Substitutions in a helical minibinder against a DUF3575 protein

A phenylalanine on one strand of the target, a DUF3575 domain-containing protein from Weeksellaceae, offers a binder both a ring to lean against and a backbone open to hydrogen bonding. Both helices of a 63-residue minibinder meet it.

The target sequence is: MKKTFFTLLLSSTIFAQEKATDLKSIHINVIGIGASYEKALADNFTVLGNINYSTINFRGTNDSLDMDLTIKLGLEGRYYYNFDRRLSKGKSTLNNSGNYVGLKIDYYTDWLSTYEGIGKDDDFVKLVANYGIKRNFGKQFYYEFNTGLGLIVDSYHSYKYSDDGGVNWIYSDKKTELSFLPEVGFRVGYNF

The starting design is: SRVVREAEEFLDSIAAEIRRKLREYSRRVGSGEPPGDVLLELVFLFQMYTPSFIYLRNVERAQ

Modelled complex:
Amino acid sequence: MKKTFFTLLLSSTIFAQEKATDLKSIHINVIGIGASYEKALADNFTVLGNINYSTINFRGTNDSLDMDLTIKLGLEGRYYYNFDRRLSKGKSTLNNSGNYVGLKIDYYTDWLSTYEGIGKDDDFVKLVANYGIKRNFGKQFYYEFNTGLGLIVDSYHSYKYSDDGGVNWIYSDKKTELSFLPEVGFRVGYNF
Amino acid sequence: SRVVREAEEFLDSIAAEIRRKLREYSRRVGSGEPPGDVLLELVFLFQMYTPSFIYLRNVERAQ
Repeated sequence: MKKTFFTLLLSSTIFAQEKATDLKSIHINVIGIGASYEKALADNFTVLGNINYSTINFRGTNDSLDMDLTIKLGLEGRYYYNFDRRLSKGKSTLNNSGNYVGLKIDYYTDWLSTYEGIGKDDDFVKLVANYGIKRNFGKQFYYEFNTGLGLIVDSYHSYKYSDDGGVNWIYSDKKTELSFLPEVGFRVGYNF
Repeated sequence: SRVVREAEEFLDSIAAEIRRKLREYSRRVGSGEPPGDVLLELVFLFQMYTPSFIYLRNVERAQ
């Protein structure tokens, strides 16, 4: 009796608490496509790496709309805070279905970039304090919504003319700027 | 310059549309109307905002 009860308690506890799993996925964003790998480091904690073909520039007038894309690399730590609550309500946690808070760093590369304009040489990093909702549908499909506050850290060259004995020339200094911007995303994906 | 002015106007138009859609979202939630299509529009507008801001910053720095 005691061994059986203890075994049932341990089994129930393990099932209720171990929900984060490793996932390999592809997804479609509102604009662009990507792939990700999420590695479970603890019951409710994961680290996710991703690669996305994403917008880098967006511009337009009344008559035309242009955008440029590039490869964006991302790394995120996620804490899923409601796996236990979802299980207690009979809701699925399959494929890490739950709500999370996270910290993400995005690096915008020039790989496969369509942008040839000013600032193409700039370093561009985005840090995001993130909140997300991930839900499974079917066996392997998911949708995900996220919102957060982004901090853009970019470095660029500042060019100046110099009048030096009647010869004008341009030189550059590297400068770093910070900007705060909201982040909102939606994606539909497939887990392998 | 014209490029900077155009980039500013575009970013401002996105921001104005975001504000309008946020008001419509609030109105629908308050009246019990389904807000789903407005929410999707907001997601798209926020997705446009960041790269529009980056472009403006890039062209401003060239001045």

That phenylalanine is target F58. The binder's second helix supplies most of the interface, running from a hydrophobic patch around target V30, V184 and F186, past F58, to the target's acidic D122, D154 and E177. Structures and outcomes are computed, not measured: changes in binding express how a prediction model rates each variant's interface. Each step alters the best binder so far, called the reference, and is compared with it.

The first step substitutes F to W at position 10, V to Y at position 43 and Y to S at position 55. Binder F10 rests on target F58, R59, G60 and L65, binder V43 sits in the hydrophobic patch, and binder Y55 meets target N57 and R59. The variant ranks far worse. It cannot be placed reliably on the target; crowding by the larger rings is plausible, but no substitution can be singled out.

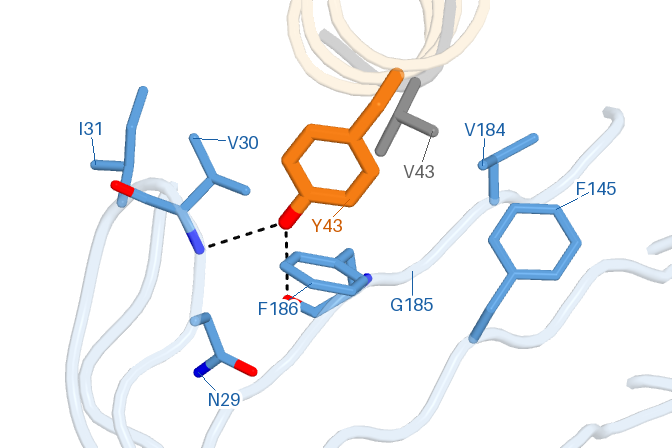
V to Y at position 43, with the old side chain gray, the new one orange and target residues, including V30, F145 and V184, blue. Dashes in these pictures mark polar contacts in a single prediction; only those that persist from model to model count as bonds in the text.

The second step is T to M at position 50, where the threonine touches only target L181. Predicted affinity rises, and the variant becomes the reference. Methionine keeps that contact and reaches target Y108, K126 and I152. A nonpolar side chain probably suits this largely hydrophobic surface better than one bearing a hydroxyl.

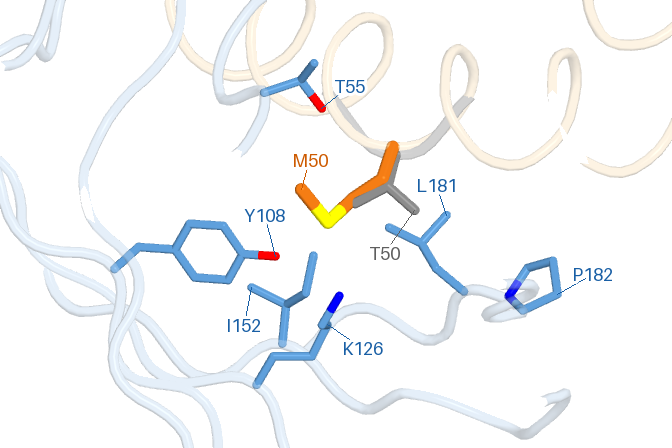
T to M at position 50, with target Y108, K126, I152 and L181.

Step three combines F to Y at position 46, F to H at position 53 and N to R at position 58. The old residues contact, respectively, target P182 and V184, target S179 and L181, and target loop residue I118. The ranking is about the same, so the reference stays. Binder H53 hydrogen bonds to target S179, and binder R58 to the target G119 backbone. The arginine also pairs with target D154, but binder R57 loses that salt bridge and binder P51 its backbone bond to target F58, so gains and losses may cancel.

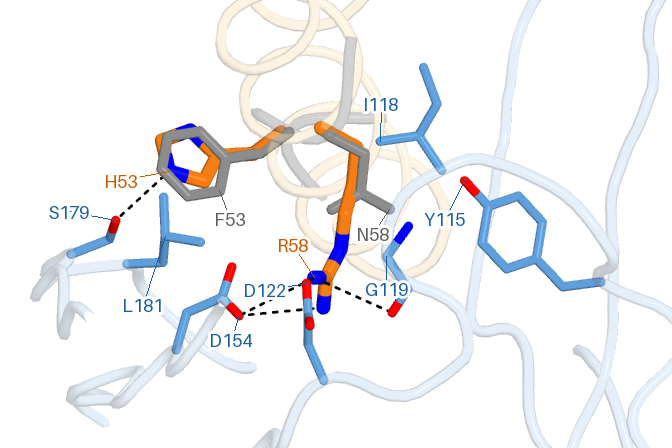
N to R at position 58 and F to H at position 53, with target G119, D154 and S179.

Step four takes N to R at position 58 alone, replacing a hydrogen bond partner of the target I118 backbone. Predicted affinity holds level. Arginine bonds to the target G119 backbone instead, and binder P51 and R57 lose the same interactions as before, apparently an even trade.

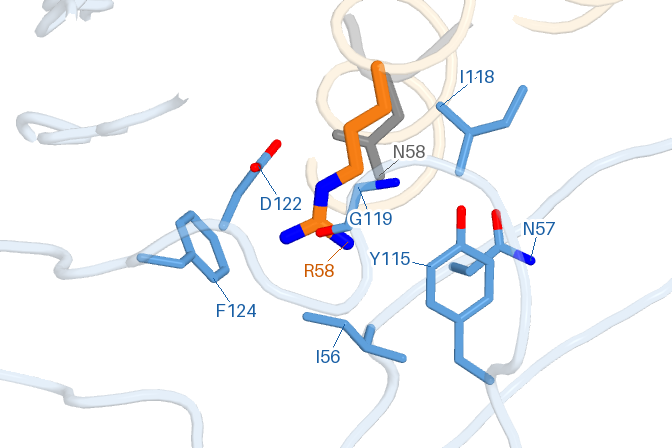
N to R at position 58, with target Y115, I118 and G119.

In step five, P to T at position 51 accompanies S to L at position 52. Both old residues hydrogen bond to the target F58 backbone, and the proline lies along target T55 to F58. The design is predicted to bind far more weakly. No dependable complex emerges, perhaps because so close an approach to the strand leaves little room for branched side chains.

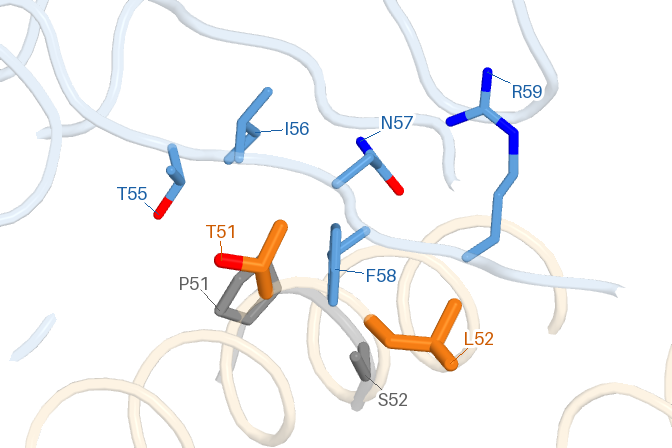
P to T at position 51 and S to L at position 52, overlaid on the reference pose beside target T55 to R59.

Step six makes F to Y at position 10, F to M at position 44 and R to K at position 61. Binder F10 adjoins target F58, binder F44 covers target V30 and I31, and binder R61 forms salt bridges with target D154 and E177. Predicted affinity falls steeply. The binder's placement is uncertain, and with separate regions altered together, so is the cause.

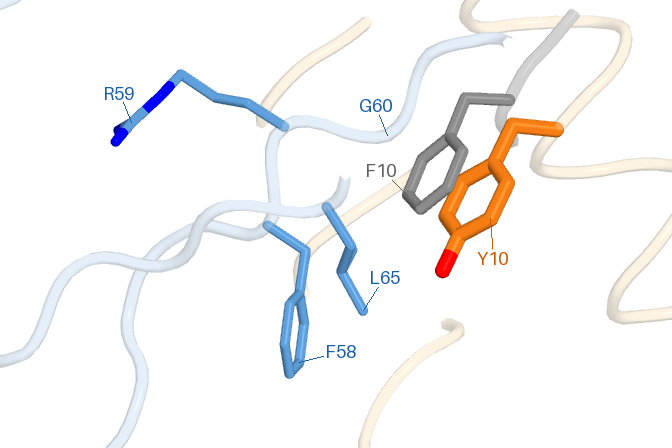
F to Y at position 10, with target F58, R59, G60 and L65.

Step seven pairs F to W at position 46, which lies on target P182 and V184, with R to M at position 61, which faces the target's acids. This design ranks much worse and has no trustworthy bound arrangement. Methionine cannot form salt bridges and tryptophan may be too bulky; either could be responsible.

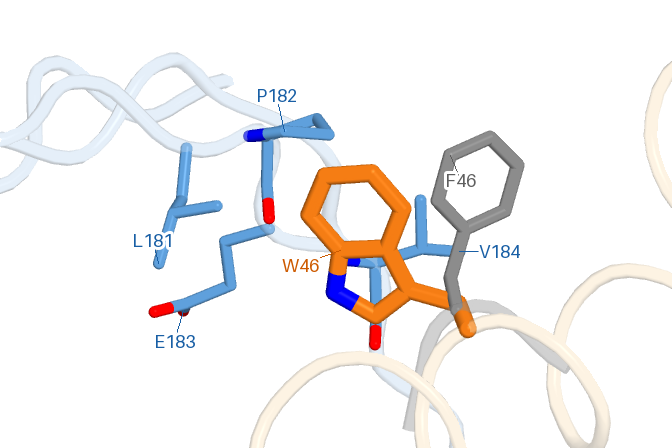
F to W at position 46, overlaid on the reference pose beside target L181 to V184.

Step eight isolates F to Y at position 46, again over target P182 and V184. Predicted binding is essentially unchanged. Tyrosine keeps the same neighbours, suggesting that the ring does the work and the hydroxyl is merely tolerated.

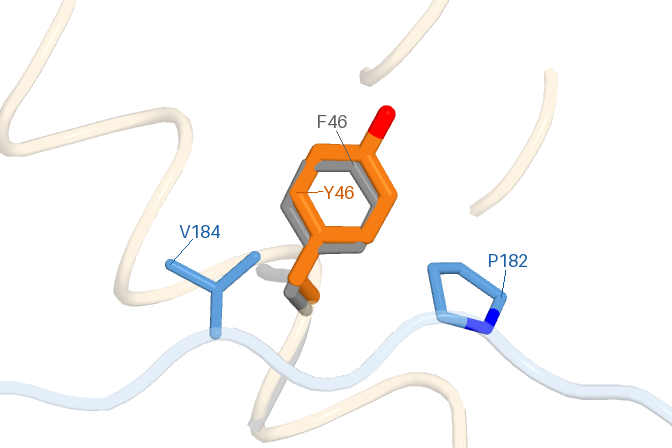
F to Y at position 46, with target P182 and V184.

Step nine is M to I at position 50, where methionine spans target Y108, K126, I152 and L181. The variant ranks alongside the reference, which keeps methionine. Isoleucine touches only target L181, as threonine did, so nonpolar character may matter more here than reach.

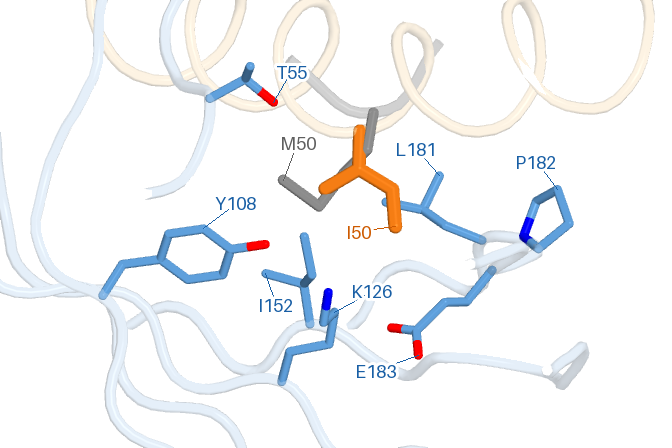
M to I at position 50, with target Y108, K126, I152 and L181.

Step ten introduces F to Y at position 10, I to D at position 14 and M to H at position 50. Binder F10 and I14, in the first helix, both touch target F58, while the methionine lies by target I152 and L181. Predicted affinity drops sharply, and no binding mode is well defined. Each substitution adds polarity at a hydrophobic contact, a likely shared cost.

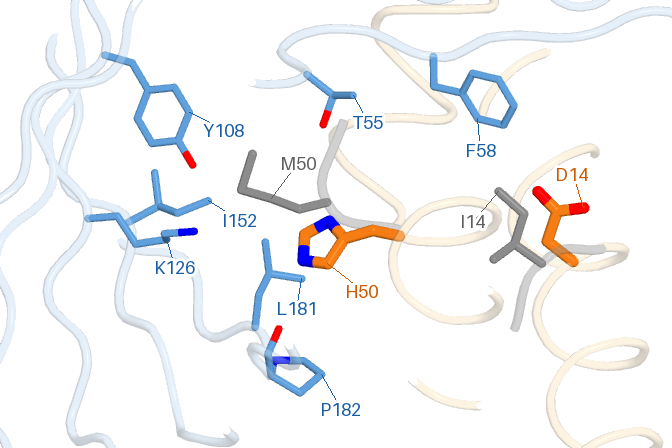
M to H at position 50 and I to D at position 14, overlaid on the reference pose with target F58, Y108 and L181.

Step eleven joins V to G at position 43, which contacts target F145, V184 and G185, to N to Y at position 58, which bonds to target I118. Much weaker binding is predicted. Tyrosine lies against target Y115, I118 and G119, but glycine makes no lasting contact. Vacating the hydrophobic patch and loosening the helix could explain the loss, although the tyrosine may contribute.

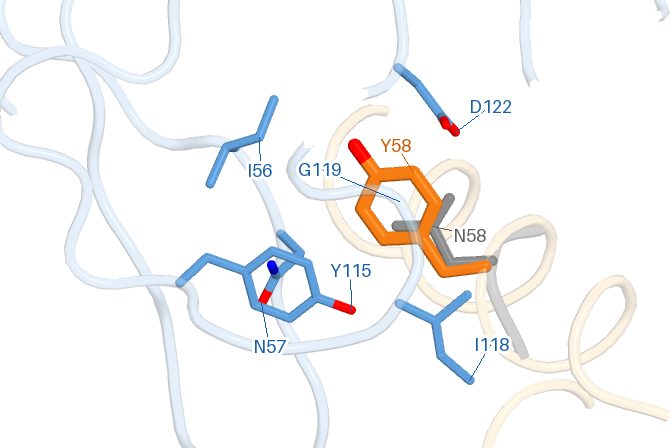
N to Y at position 58, with target Y115, I118 and G119.

Step twelve brings together L to H at position 11, F to Y at position 46 and F to H at position 53. The leucine has no regular target partner, and the phenylalanines meet target P182 and V184, and target S179 and L181, respectively. The design is predicted to bind more tightly, and all three substitutions pass into the reference. Binder H53 hydrogen bonds to target S179, while binder Y46 keeps the old contacts and H11 makes no consistent ones. The new bond may help, but it also appeared in step three without a net gain, so the contacts do not settle the cause.

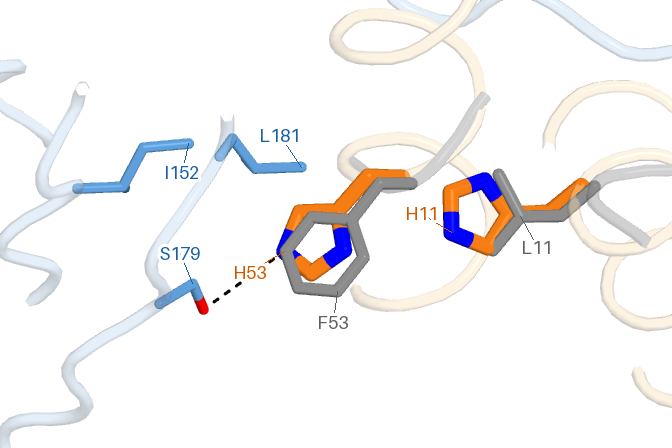
F to H at position 53 and L to H at position 11, with target I152, S179 and L181.

Step thirteen makes M to L at position 48, next to target F58, and Y to P at position 49, next to target L181 and P182. The result ranks far worse, with no reliable placement. Proline lacks the amide hydrogen that a helix uses and may distort this one, though the leucine is not tested separately.

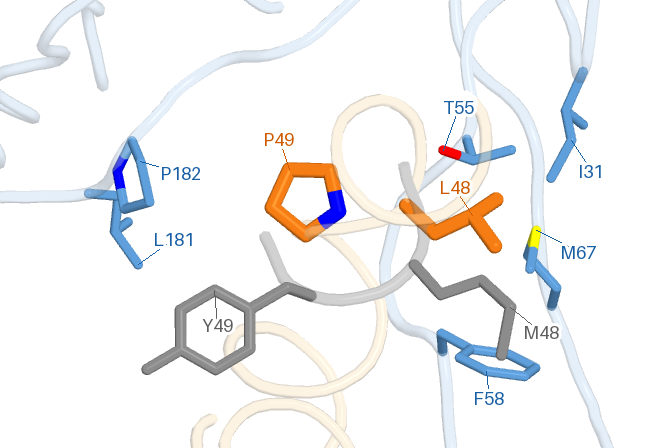
M to L at position 48 and Y to P at position 49, overlaid on the reference pose with target F58, L181 and P182.

Step fourteen combines P to G at position 51 with N to R at position 58. In the reference, the proline lies along target T55, I56 and F58, and the asparagine meets target N57 and G119. Predicted affinity rises, and both substitutions are carried forward. Glycine gives up the proline's packing but keeps the backbone bond to target F58, while arginine lies across target Y115, I118 and G119. Farther off, binder L39 and L40 gain contacts with target F145 and F186. Glycine may let the helix settle differently, since arginine alone was neutral, but that comparison used an earlier reference.

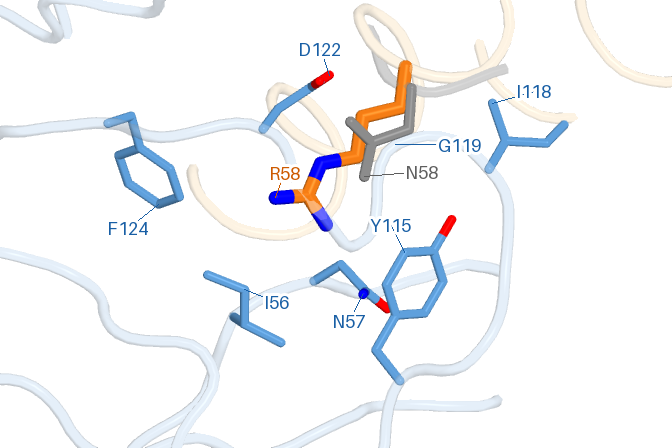
N to R at position 58, with target N57, Y115, I118 and G119.

Step fifteen comprises D to E at position 12, P to A at position 35 and V to A at position 59. Of the old residues, only the valine even grazes the target, at I118. The ranking hardly moves. None of the new residues holds a target contact, which probably explains the indifference.

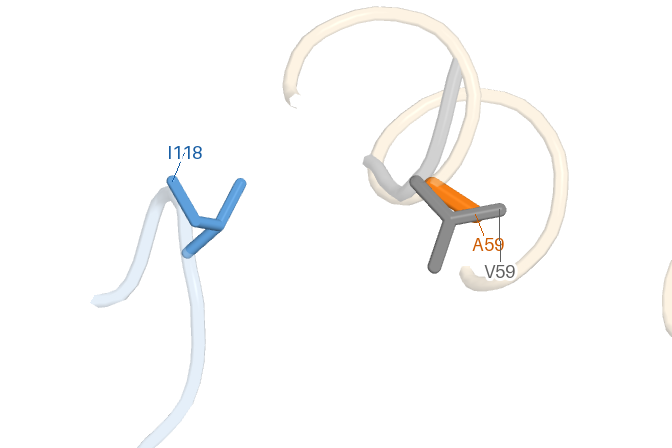
V to A at position 59, with target I118.

Step sixteen is A to V at position 16, a first-helix site away from the interface. Predicted affinity stays about where it was. Valine likewise does not engage the target and seems simply to be accommodated.

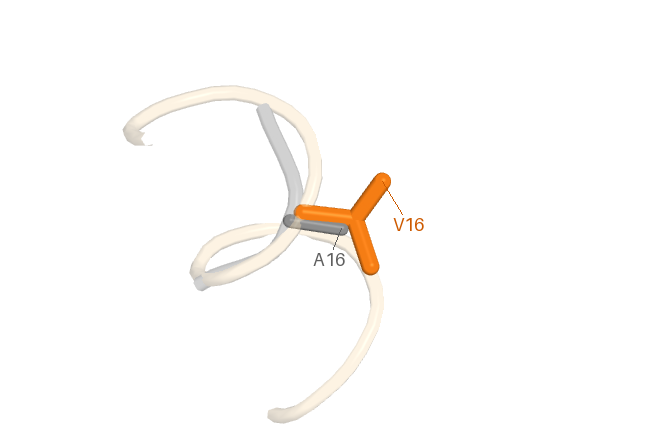
A to V at position 16, with no target residue near enough to draw.

Step seventeen substitutes M to V at position 48, which touches target F58 and L65, and R to I at position 58, which covers target Y115, I118 and G119. The variant is predicted to bind far more weakly. Valine retains only target F58 and isoleucine only target I118, suggesting that one or both of these shorter, branched side chains lack the necessary reach.

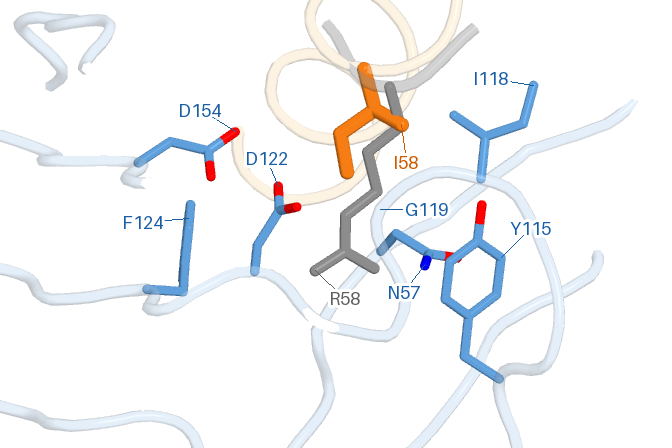
R to I at position 58, with target Y115, I118 and G119.

Step eighteen is R to K at position 57, where arginine now only brushes target E177. There is no appreciable change in rank, and the reference stands. Lysine forms a salt bridge with target E177 while binder R61 loses its bridge to target D122, possibly offsetting the gain.

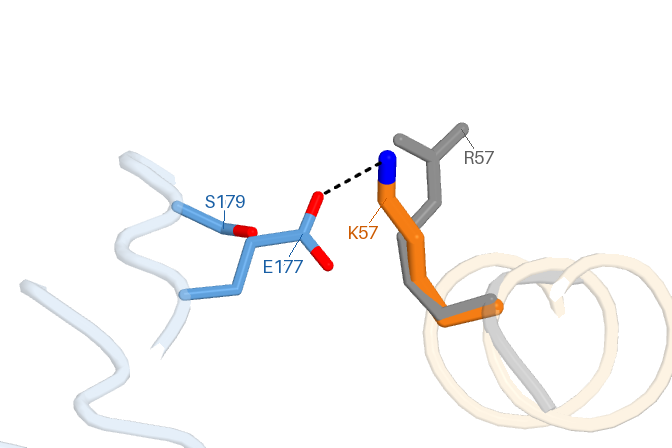
R to K at position 57, with target E177 and S179.

The best design overall is the one from step fourteen, which carries H11, Y46, M50, G51, H53 and R58. It ranks far better than the start, and its interface is predicted with confidence.

Its sequence is: SRVVREAEEFHDSIAAEIRRKLREYSRRVGSGEPPGDVLLELVFLYQMYMGSHIYLRRVERAQ

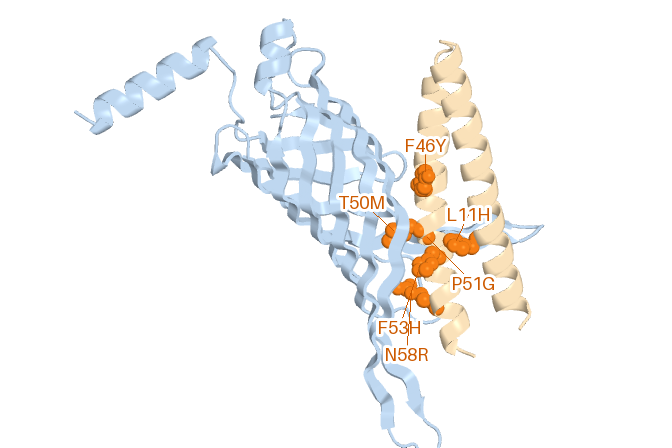
The final complex, with the target pale blue, the binder pale orange and side chains that differ from the start as orange spheres.

The predictions favor a binder that covers the target's strands with hydrophobic side chains. Binder F10 and M48 meet target F58 and L65, and binder L39, L40, V43 and F44 occupy the patch around target V30, F145 and F186. Position 46 accepts phenylalanine or tyrosine, and position 50 prefers methionine or isoleucine to threonine, with methionine giving the only gain traced to a single substitution. Compact residues at positions 51 and 52 appear to suit the close approach to the target F58 backbone. Toward the polar end, the favored design has histidine at 53 for target S179, a long side chain at 58 across the target I118 loop, and arginine at 61 for the target's acids, while position 57 takes arginine or lysine.

The changes to avoid are less certain, because every large loss in predicted affinity involves several substitutions. The predictions disfavor combinations that add bulk or polarity at hydrophobic contacts, remove the side chain at 43, put branched residues at 51 and 52, introduce proline at 49, shorten the side chains at 48 and 58, or replace the arginine at 61.